Target, Endonuclease V from an unclassified Pedobacter (possibly one domain of the protein): MKLIIDVAYQNNEAKVVGGFFEDWSDDVVFKQSSKIVENVQDYVSGEFYKRELPCILEFLKDVPLDEIELLIIDGFIYLDDERKYGLGAYLYDSLDKKIPIIGAAKSRFYSNTKYVEEVFRGESKKPLYVSAIGIELPEAALLIANMYGKYRLPNLIKEVDTETKNTWIIQ

Starting design, a 67-residue minibinder: MTEEEKELLKEYANQLRAFVGKDAMNVRYLEHEIENFVRKYGLPEYSGGTEDEDLDEWAKRILKALQ

Modelled complex:
Amino acid sequence: MKLIIDVAYQNNEAKVVGGFFEDWSDDVVFKQSSKIVENVQDYVSGEFYKRELPCILEFLKDVPLDEIELLIIDGFIYLDDERKYGLGAYLYDSLDKKIPIIGAAKSRFYSNTKYVEEVFRGESKKPLYVSAIGIELPEAALLIANMYGKYRLPNLIKEVDTETKNTWIIQ
Amino acid sequence: MTEEEKELLKEYANQLRAFVGKDAMNVRYLEHEIENFVRKYGLPEYSGGTEDEDLDEWAKRILKALQ
């Protein structure tokens, strides 16, 4: 199975949401789980991964990682063409380089052109910025491009993103 | 929204406009901080998942809503 992870923050807490899916063409996740992580680190300028990576790893303690073929995150593998580590590269290394990671980001980043593919979906004139480690980037880009949905963001990724924001805040 | 919160949100929105394209880590942080205000006070939501909007364009809509 494959896992989409996203994180939202409020006060000193984080909500980590994982959506599990089997087929790249699926419309909805078949399982969803979340974890509230307390005492989240303050942001250090230019080092957001120091805040988010521990939260993801804490969530992953409850996941049967031997059943996970691939992870999708909101963010980048590398932060520039010199392969400065982003969240994705740190996560890959923290998992002993055993699980491929695809980063799907919604915002442009001019310093990283070599390790990012722009993926246009539906009628959108703005791409998703796809990066990958443990899987070839052109293959990852094609997989993201062909996910179910008519909008810039695939339905599966949108479902997980929405859960980070709606359930925690509204309740 | 208090005047203090309003000034902080304006500061975050202006920083987001400055950092989009330039510092992915600061952008990620600022996105989350602004989203907290959006959820708490019903401000304009980021639409970049379904519309052709980048984060700096969203920040402009936030600033406009605060006028």

The site on the target included an aromatic patch around Tyr43 and Phe48, the nearby acids Glu52 and Asp74, and basic loops bearing Lys106, Arg108, Lys126 and Arg152. The binder met it mainly with its second helix, the flanking loops and the start of its third helix. All structures and changes in binding were computed, and none was confirmed by measurement. Each mutant was built on the best binder so far, termed the parent sequence.

Mutant K22L+D23E+E57A changed two loop residues that grazed target Phe109 and a glutamate that formed a salt bridge with target Lys126. Predicted binding was diminished, and the mutant could not be placed reliably on the target. Losing the salt bridge may have contributed, but the substitutions were not separated.

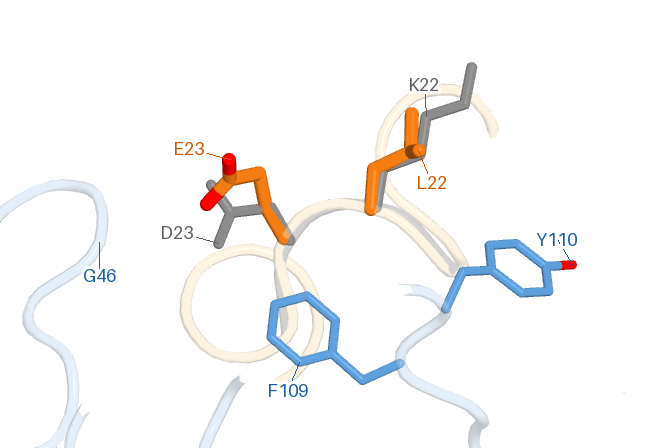
K22L and D23E near target Gly46, Phe109 and Tyr110, with old side chains gray, new ones orange and target residues blue. Dashes in these pictures mark polar contacts in a single prediction; the description keeps to bonds found in a majority of the models.

R28K replaced an arginine that lay against target Phe48 and paired with target Glu52 and Asp74. The models rated it a probably neutral change, and the parent sequence was retained. Lysine kept the Phe48 and Glu52 contacts and hydrogen bonded to the Asp74 backbone, suggesting that either long cation suited this acidic spot.

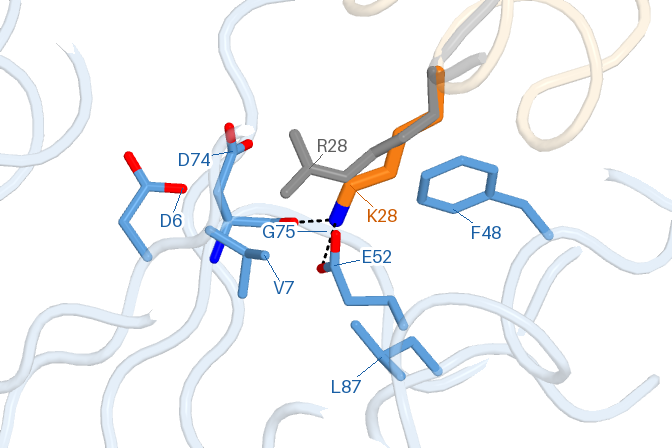
R28K among target Phe48, Glu52, Asp74 and Gly75.

N26I+E33K+E51S altered binder Asn26, which hydrogen bonded to target Tyr43, Glu33, which paired with target Arg51, and Glu51, which had no stable partner. In this variant, the predicted interaction was greatly weakened, and no dependable complex emerged. Isoleucine cannot form side-chain hydrogen bonds and lysine could repel Arg51, so either might have been responsible.

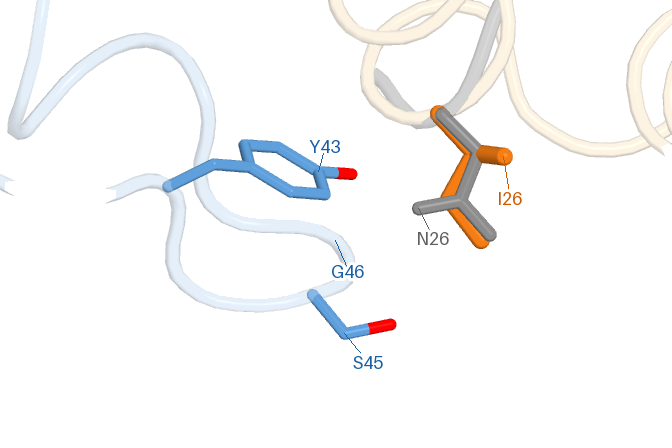
N26I, overlaid on the parent pose, beside target Tyr43, Ser45 and Gly46.

D23N+M25E+Y29F came next. Binder Asp23 grazed target Phe109, Met25 rested among target Gly46, Phe48, Tyr49, Leu79 and Gly86, and Tyr29 lay against target Tyr43 and Phe48. Predicted binding improved, and this mutant became the parent sequence. Glu25 hydrogen bonded to the backbone of target Phe48 and Tyr49, Phe29 added contact with target Arg51, and Asn23 remained peripheral. Binder Val20, Asp54 and Asp56 lost contacts with target Arg108. A carboxylate suits exposed backbone amides at the start of a helix, a plausible source of the gain, although M25E was not tested alone.

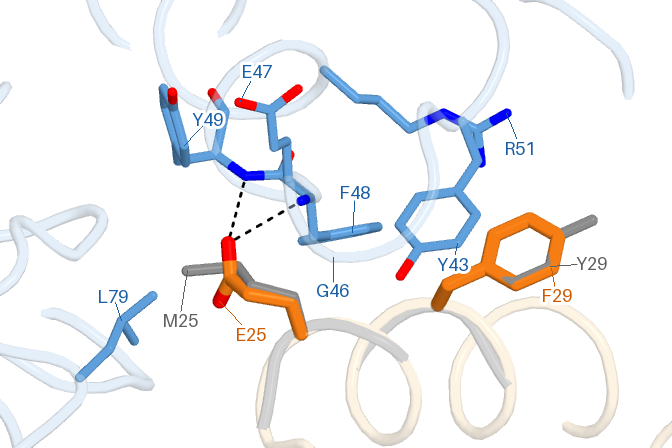
M25E and Y29F with target Tyr43, Gly46, Glu47, Phe48, Tyr49, Arg51 and Leu79.

Mutant Y46F removed the hydroxyl from a loop tyrosine that leaned on target Lys106. Predicted binding was diminished, so it was discarded. Phe46 held no lasting contact, binder Gly48 lost its hydrogen bond to target Arg152, and binder Glu35 lost its salt bridge to target Lys165. Binder Glu51 instead reached target Ser124, suggesting that the loop had shifted without the hydroxyl.

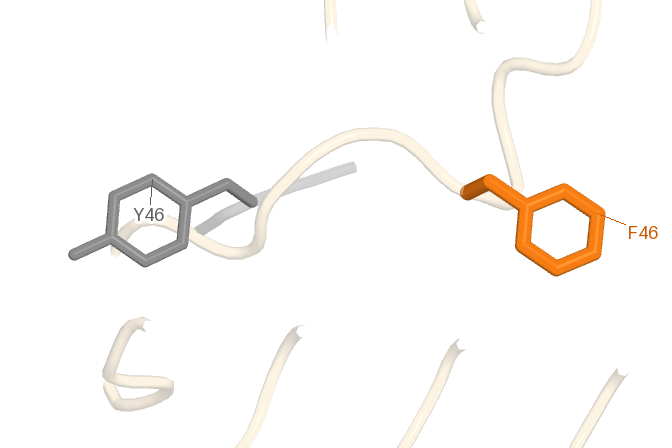
Y46F, with the parent binder overlaid on the new pose and no target residue near enough to draw.

G21W put a bulky ring on a loop glycine whose backbone hydrogen bonded to that of target Tyr110. By prediction it was a much worse binder, with no credible bound arrangement. Close backbone pairing probably left little room for a side chain, or required a conformation favored by glycine.

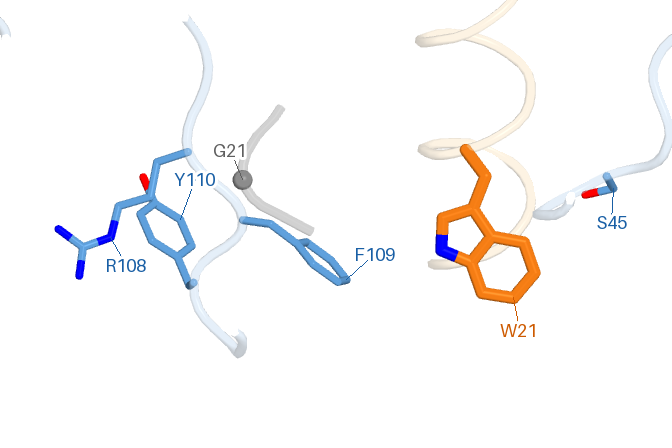
G21W, overlaid on the parent pose, near target Ser45, Arg108, Phe109 and Tyr110.

E25R reversed the charge of the residue bonded to the backbone of target Phe48 and Tyr49. The modelled interaction was greatly weakened, and the binder found no reliable position. Arginine is larger and cannot accept hydrogen bonds from backbone amides, so it probably fitted a pocket that had accommodated methionine and glutamate poorly.

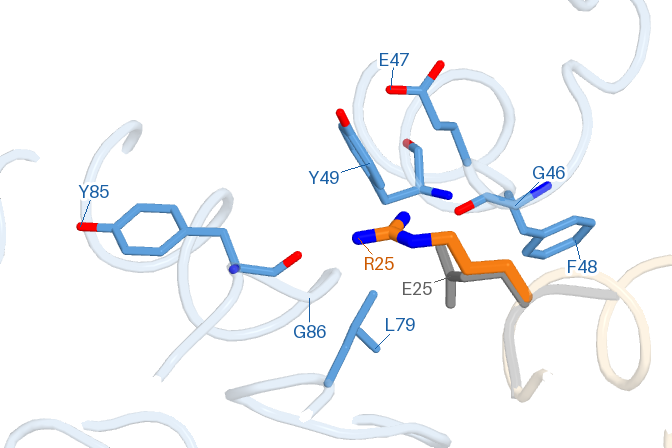
E25R, overlaid on the parent pose, among target Gly46, Glu47, Phe48, Tyr49 and Leu79.

L55F enlarged a third-helix residue that only brushed target Ser107. Predicted binding improved relative to the parent sequence, and the substitution was carried forward. Phe55 packed against target Lys106 and Ser107, binder Glu31 gained a salt bridge to Lys106, and binder Val20 and Asp54 regained target Arg108. The ring probably filled space that leucine had left open, steadying the binder against this loop.

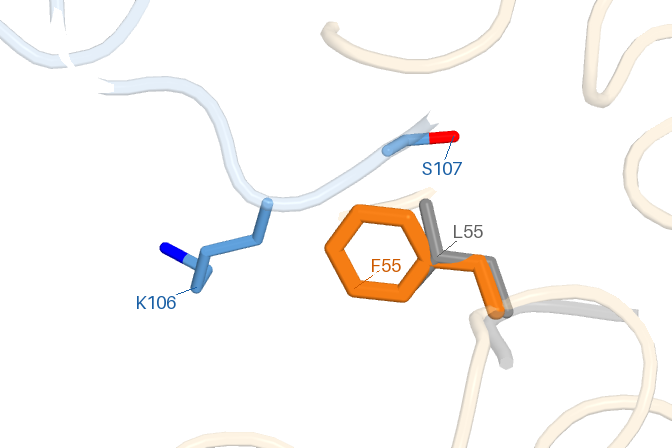
L55F beside target Lys106 and Ser107.

Mutant S47K+K60E+Q67E changed three residues without stable target contacts. Predicted binding was preserved, and the parent sequence stood. The new side chains also stayed clear of the target, which probably explains their lack of effect.

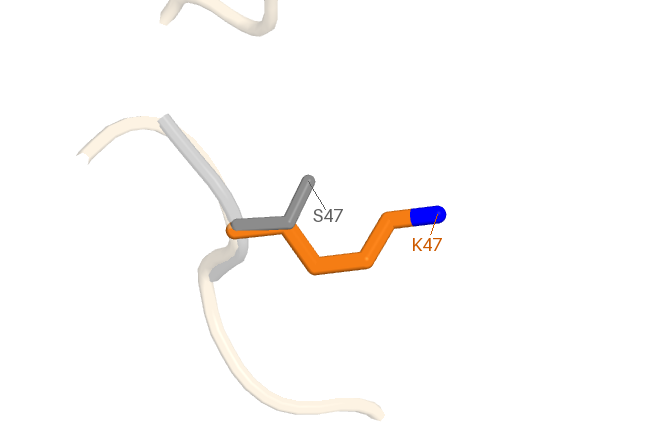
S47K, with no target residue near enough to draw.

F19N+Y46F+Q67E changed two non-contacting residues along with binder Tyr46, which by now both touched target Lys106 and hydrogen bonded to target Arg152. The models rated it a probably worse binder, and it was dropped. None of the new residues engaged the target. Binder Gly48 again released Arg152 while binder Glu51 moved onto target Ser124 and Tyr151, resembling the earlier Y46F mutant.

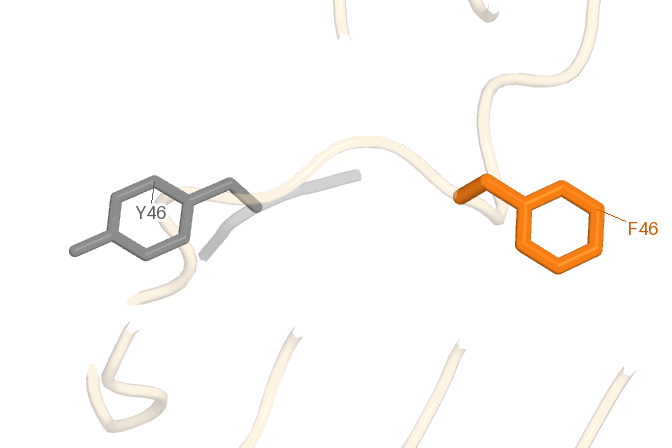
Y46F in the triple mutant, with the parent binder overlaid on the new pose and no target residue within drawing range.

Y46F was then made alone in the same parent sequence, where the tyrosine contacted target Lys106 and Arg152. The predicted interaction was weakened, with the same contact changes as in the triple mutant. Y46F was thus sufficient for a loss, and the hydroxyl appeared to anchor the loop at Arg152.

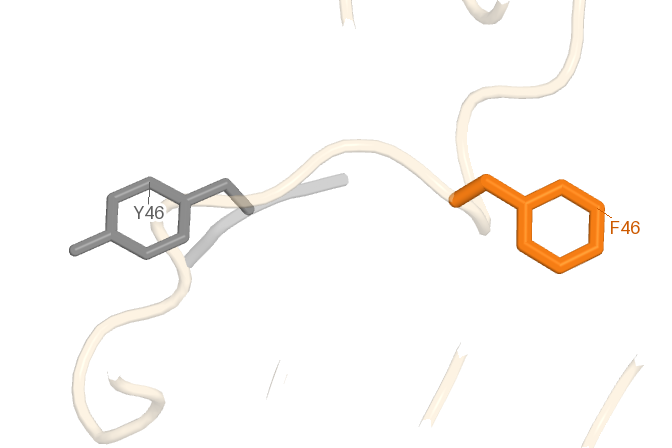
Y46F alone, with the parent binder overlaid on the new pose and no target residue close enough to show.

S47K was also tested alone, at a loop serine with no persistent target partner. Predicted binding was essentially unchanged, and the substitution was not kept. Lys47 made no stable contact either, so this position seemed tolerant despite adjoining binder Tyr46.

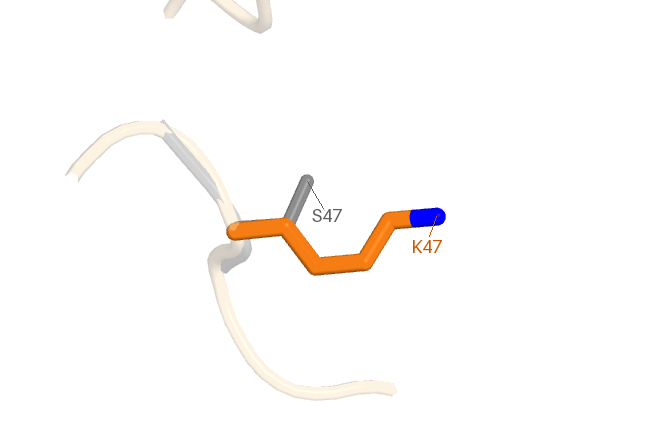
S47K alone, with no target residue within drawing range.

Mutant N14R+Q15E+S47K combined that substitution with two in the first helix, all at non-contacting positions. Computed binding was preserved, leaving the parent sequence in place. None of the added charges found a partner on the target.

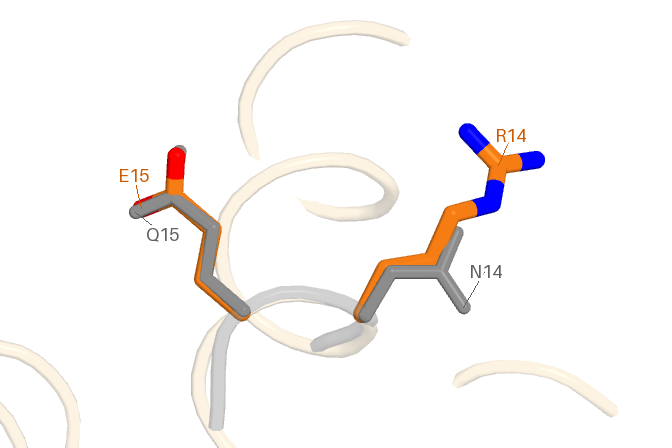
N14R and Q15E, with no target residue close enough to show.

Q15E+S47K+K60E likewise altered residues outside the interface. It was predicted to be a roughly neutral change and was not adopted. The replacements remained out of contact, suggesting that charge at these positions mattered little.

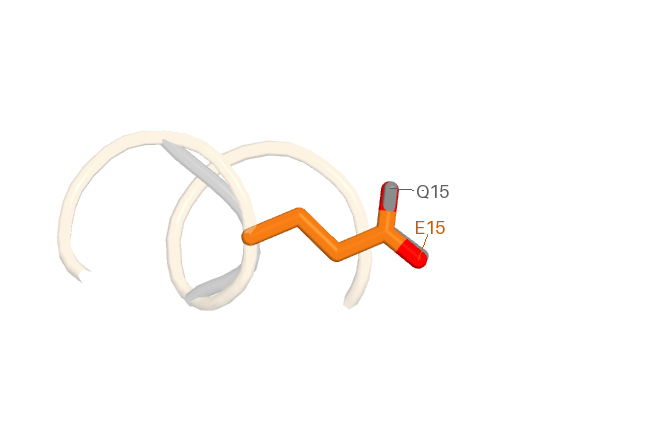
Q15E, with no target residue near enough to draw.

A24F+E35D+D52E changed three interface residues. Binder Ala24 touched target Phe76 and Phe109, Glu35 paired with target Lys165, and Asp52 bound the target loop from Ser124 to Lys126. In this variant, the predicted interaction was strengthened, and it became the parent sequence. Phe24 extended its packing to target Gly75 and Ala105, and binder Glu52 added a hydrogen bond to the Lys126 backbone, while Asp35 barely reached Lys165. Binder Asp54 gained hydrogen bonds to target Ser107 and the Arg108 backbone, and binder Tyr46 left target Lys106. Fuller hydrophobic packing and the longer acid's reach were both plausible causes, but neither was isolated.

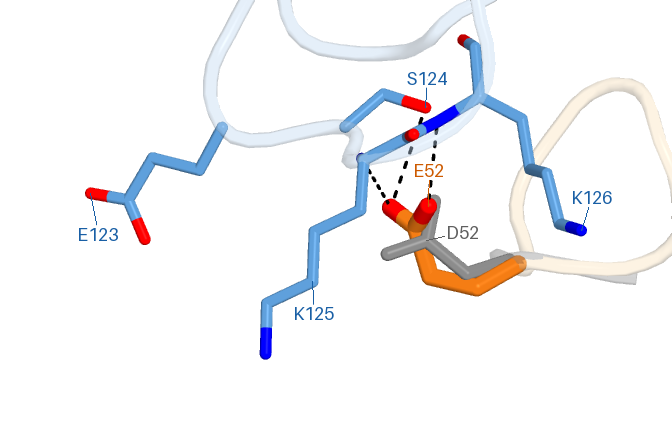
D52E against target Glu123, Ser124, Lys125 and Lys126.

Y46R replaced the tyrosine that hydrogen bonded to target Arg152. Predicted binding was far weaker than that of the parent sequence. Arg46 sat close to target Lys106 and Arg152, and binder Glu31 lost its salt bridge to Lys106. Like phenylalanine, arginine lacked the hydroxyl, and charge repulsion probably added to the cost.

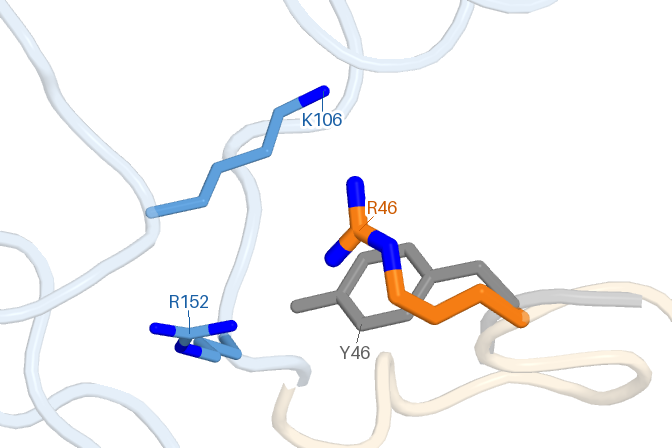
Y46R near target Lys106 and Arg152.

Mutant G21V+T50P+E57D altered the glycine paired with the backbone of target Arg108 and Tyr110, a threonine resting on target Tyr151, and the glutamate bridging to target Lys126. Predicted binding was sharply diminished, and no trustworthy complex was obtained. The result agreed with G21W in suggesting a need for glycine, although the rigid proline or shorter acid may also have contributed.

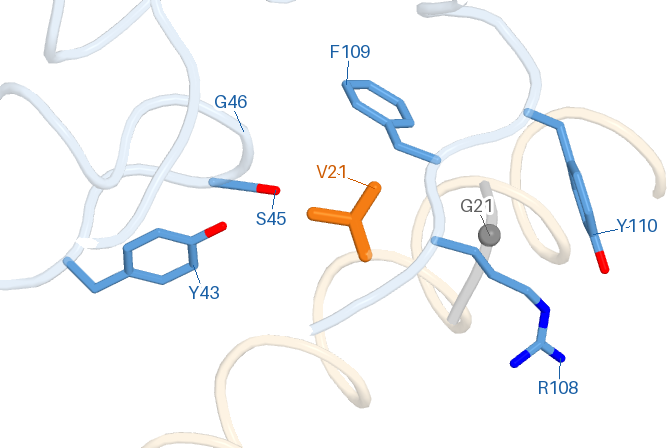
G21V, overlaid on the parent pose, near target Tyr43, Arg108, Phe109 and Tyr110.

E25H+V27S+D35E changed the glutamate bonded to the backbone of target Phe48 and Tyr49, plus residues that grazed target Ser107 and Lys165, respectively. The models rated it a much worse binder. His25 stayed in the pocket but bonded to the backbone of target Gly46 and Phe48, losing Tyr49. Ser27 made no stable contact, and Glu35 restored the salt bridge to Lys165. Loss of the carboxylate at binder position 25 was a plausible cause, but methionine had been tolerated there, so ring shape or V27S may also have mattered.

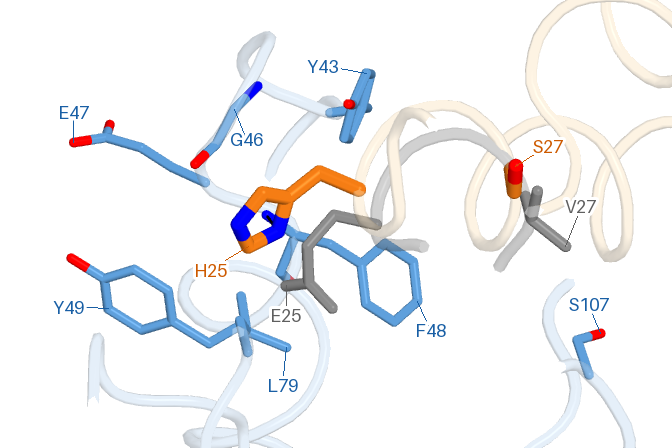
E25H and V27S with target Tyr43, Gly46, Glu47, Phe48, Tyr49, Leu79 and Ser107.

F24T+E25R+G49V replaced the ring packed against target Phe76 and Phe109, the glutamate bonded to target Phe48 and Tyr49, and a glycine skirting target Tyr151 to Leu153. The predicted interaction was greatly weakened, with no reliable placement on the target. E25R alone had done the same earlier, so the cost of the other substitutions could not be judged.

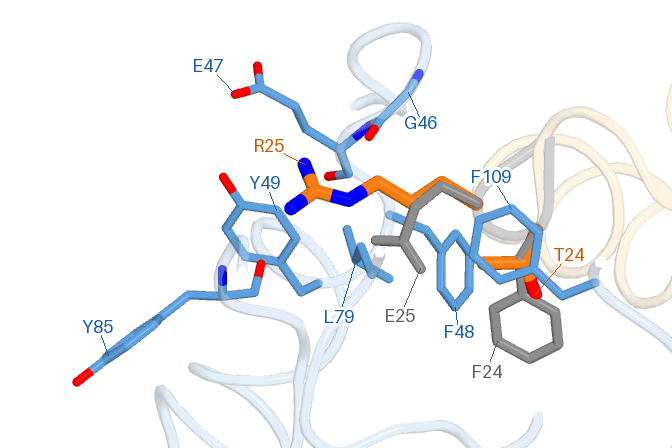
F24T and E25R, overlaid on the parent pose, among target Phe48, Tyr49, Leu79 and Phe109.

The best design carried D23N+A24F+M25E+Y29F+E35D+D52E+L55F. It was predicted to bind far better than the starting design, and its interface was modelled with confidence.

Final sequence: MTEEEKELLKEYANQLRAFVGKNFENVRFLEHEIDNFVRKYGLPEYSGGTEEEDFDEWAKRILKALQ

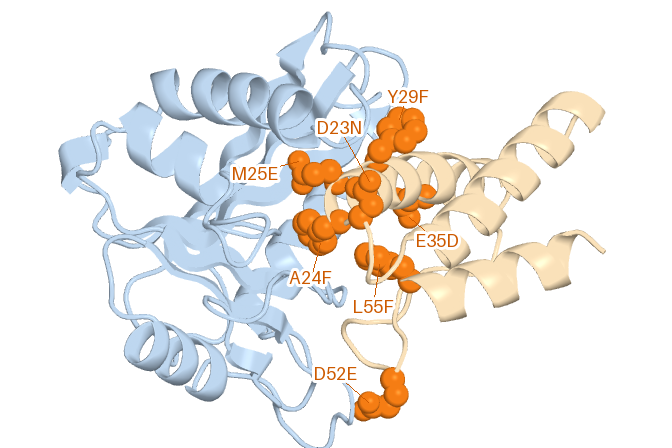
The final complex, with the target pale blue, the binder pale orange and side chains that differ from the start as orange spheres.

Overall, the predictions favored a binder whose second helix covered the target's aromatic patch while its loops held the basic segments. The clearest preferences were glycine at binder position 21 for backbone pairing, tyrosine at 46 for target Arg152, and phenylalanine at 55 against target Lys106 and Ser107. Glutamate at 25 facing the backbone of target Phe48 and Tyr49, phenylalanine at 24 and 29 against the target's aromatic residues, and glutamate at 52 along the Ser124 loop were favored within combinations. Binder position 28 accepted arginine or lysine opposite target Glu52. The best design also retained Asn26 against target Tyr43, His32 against target Tyr9 and Phe48, and acids at 54, 56 and 57 facing target Arg108 and Lys126. The predictions argued against bulk at binder position 21, arginine and possibly histidine at 25, and phenylalanine or arginine at 46, while charge changes outside the interface offered no gain.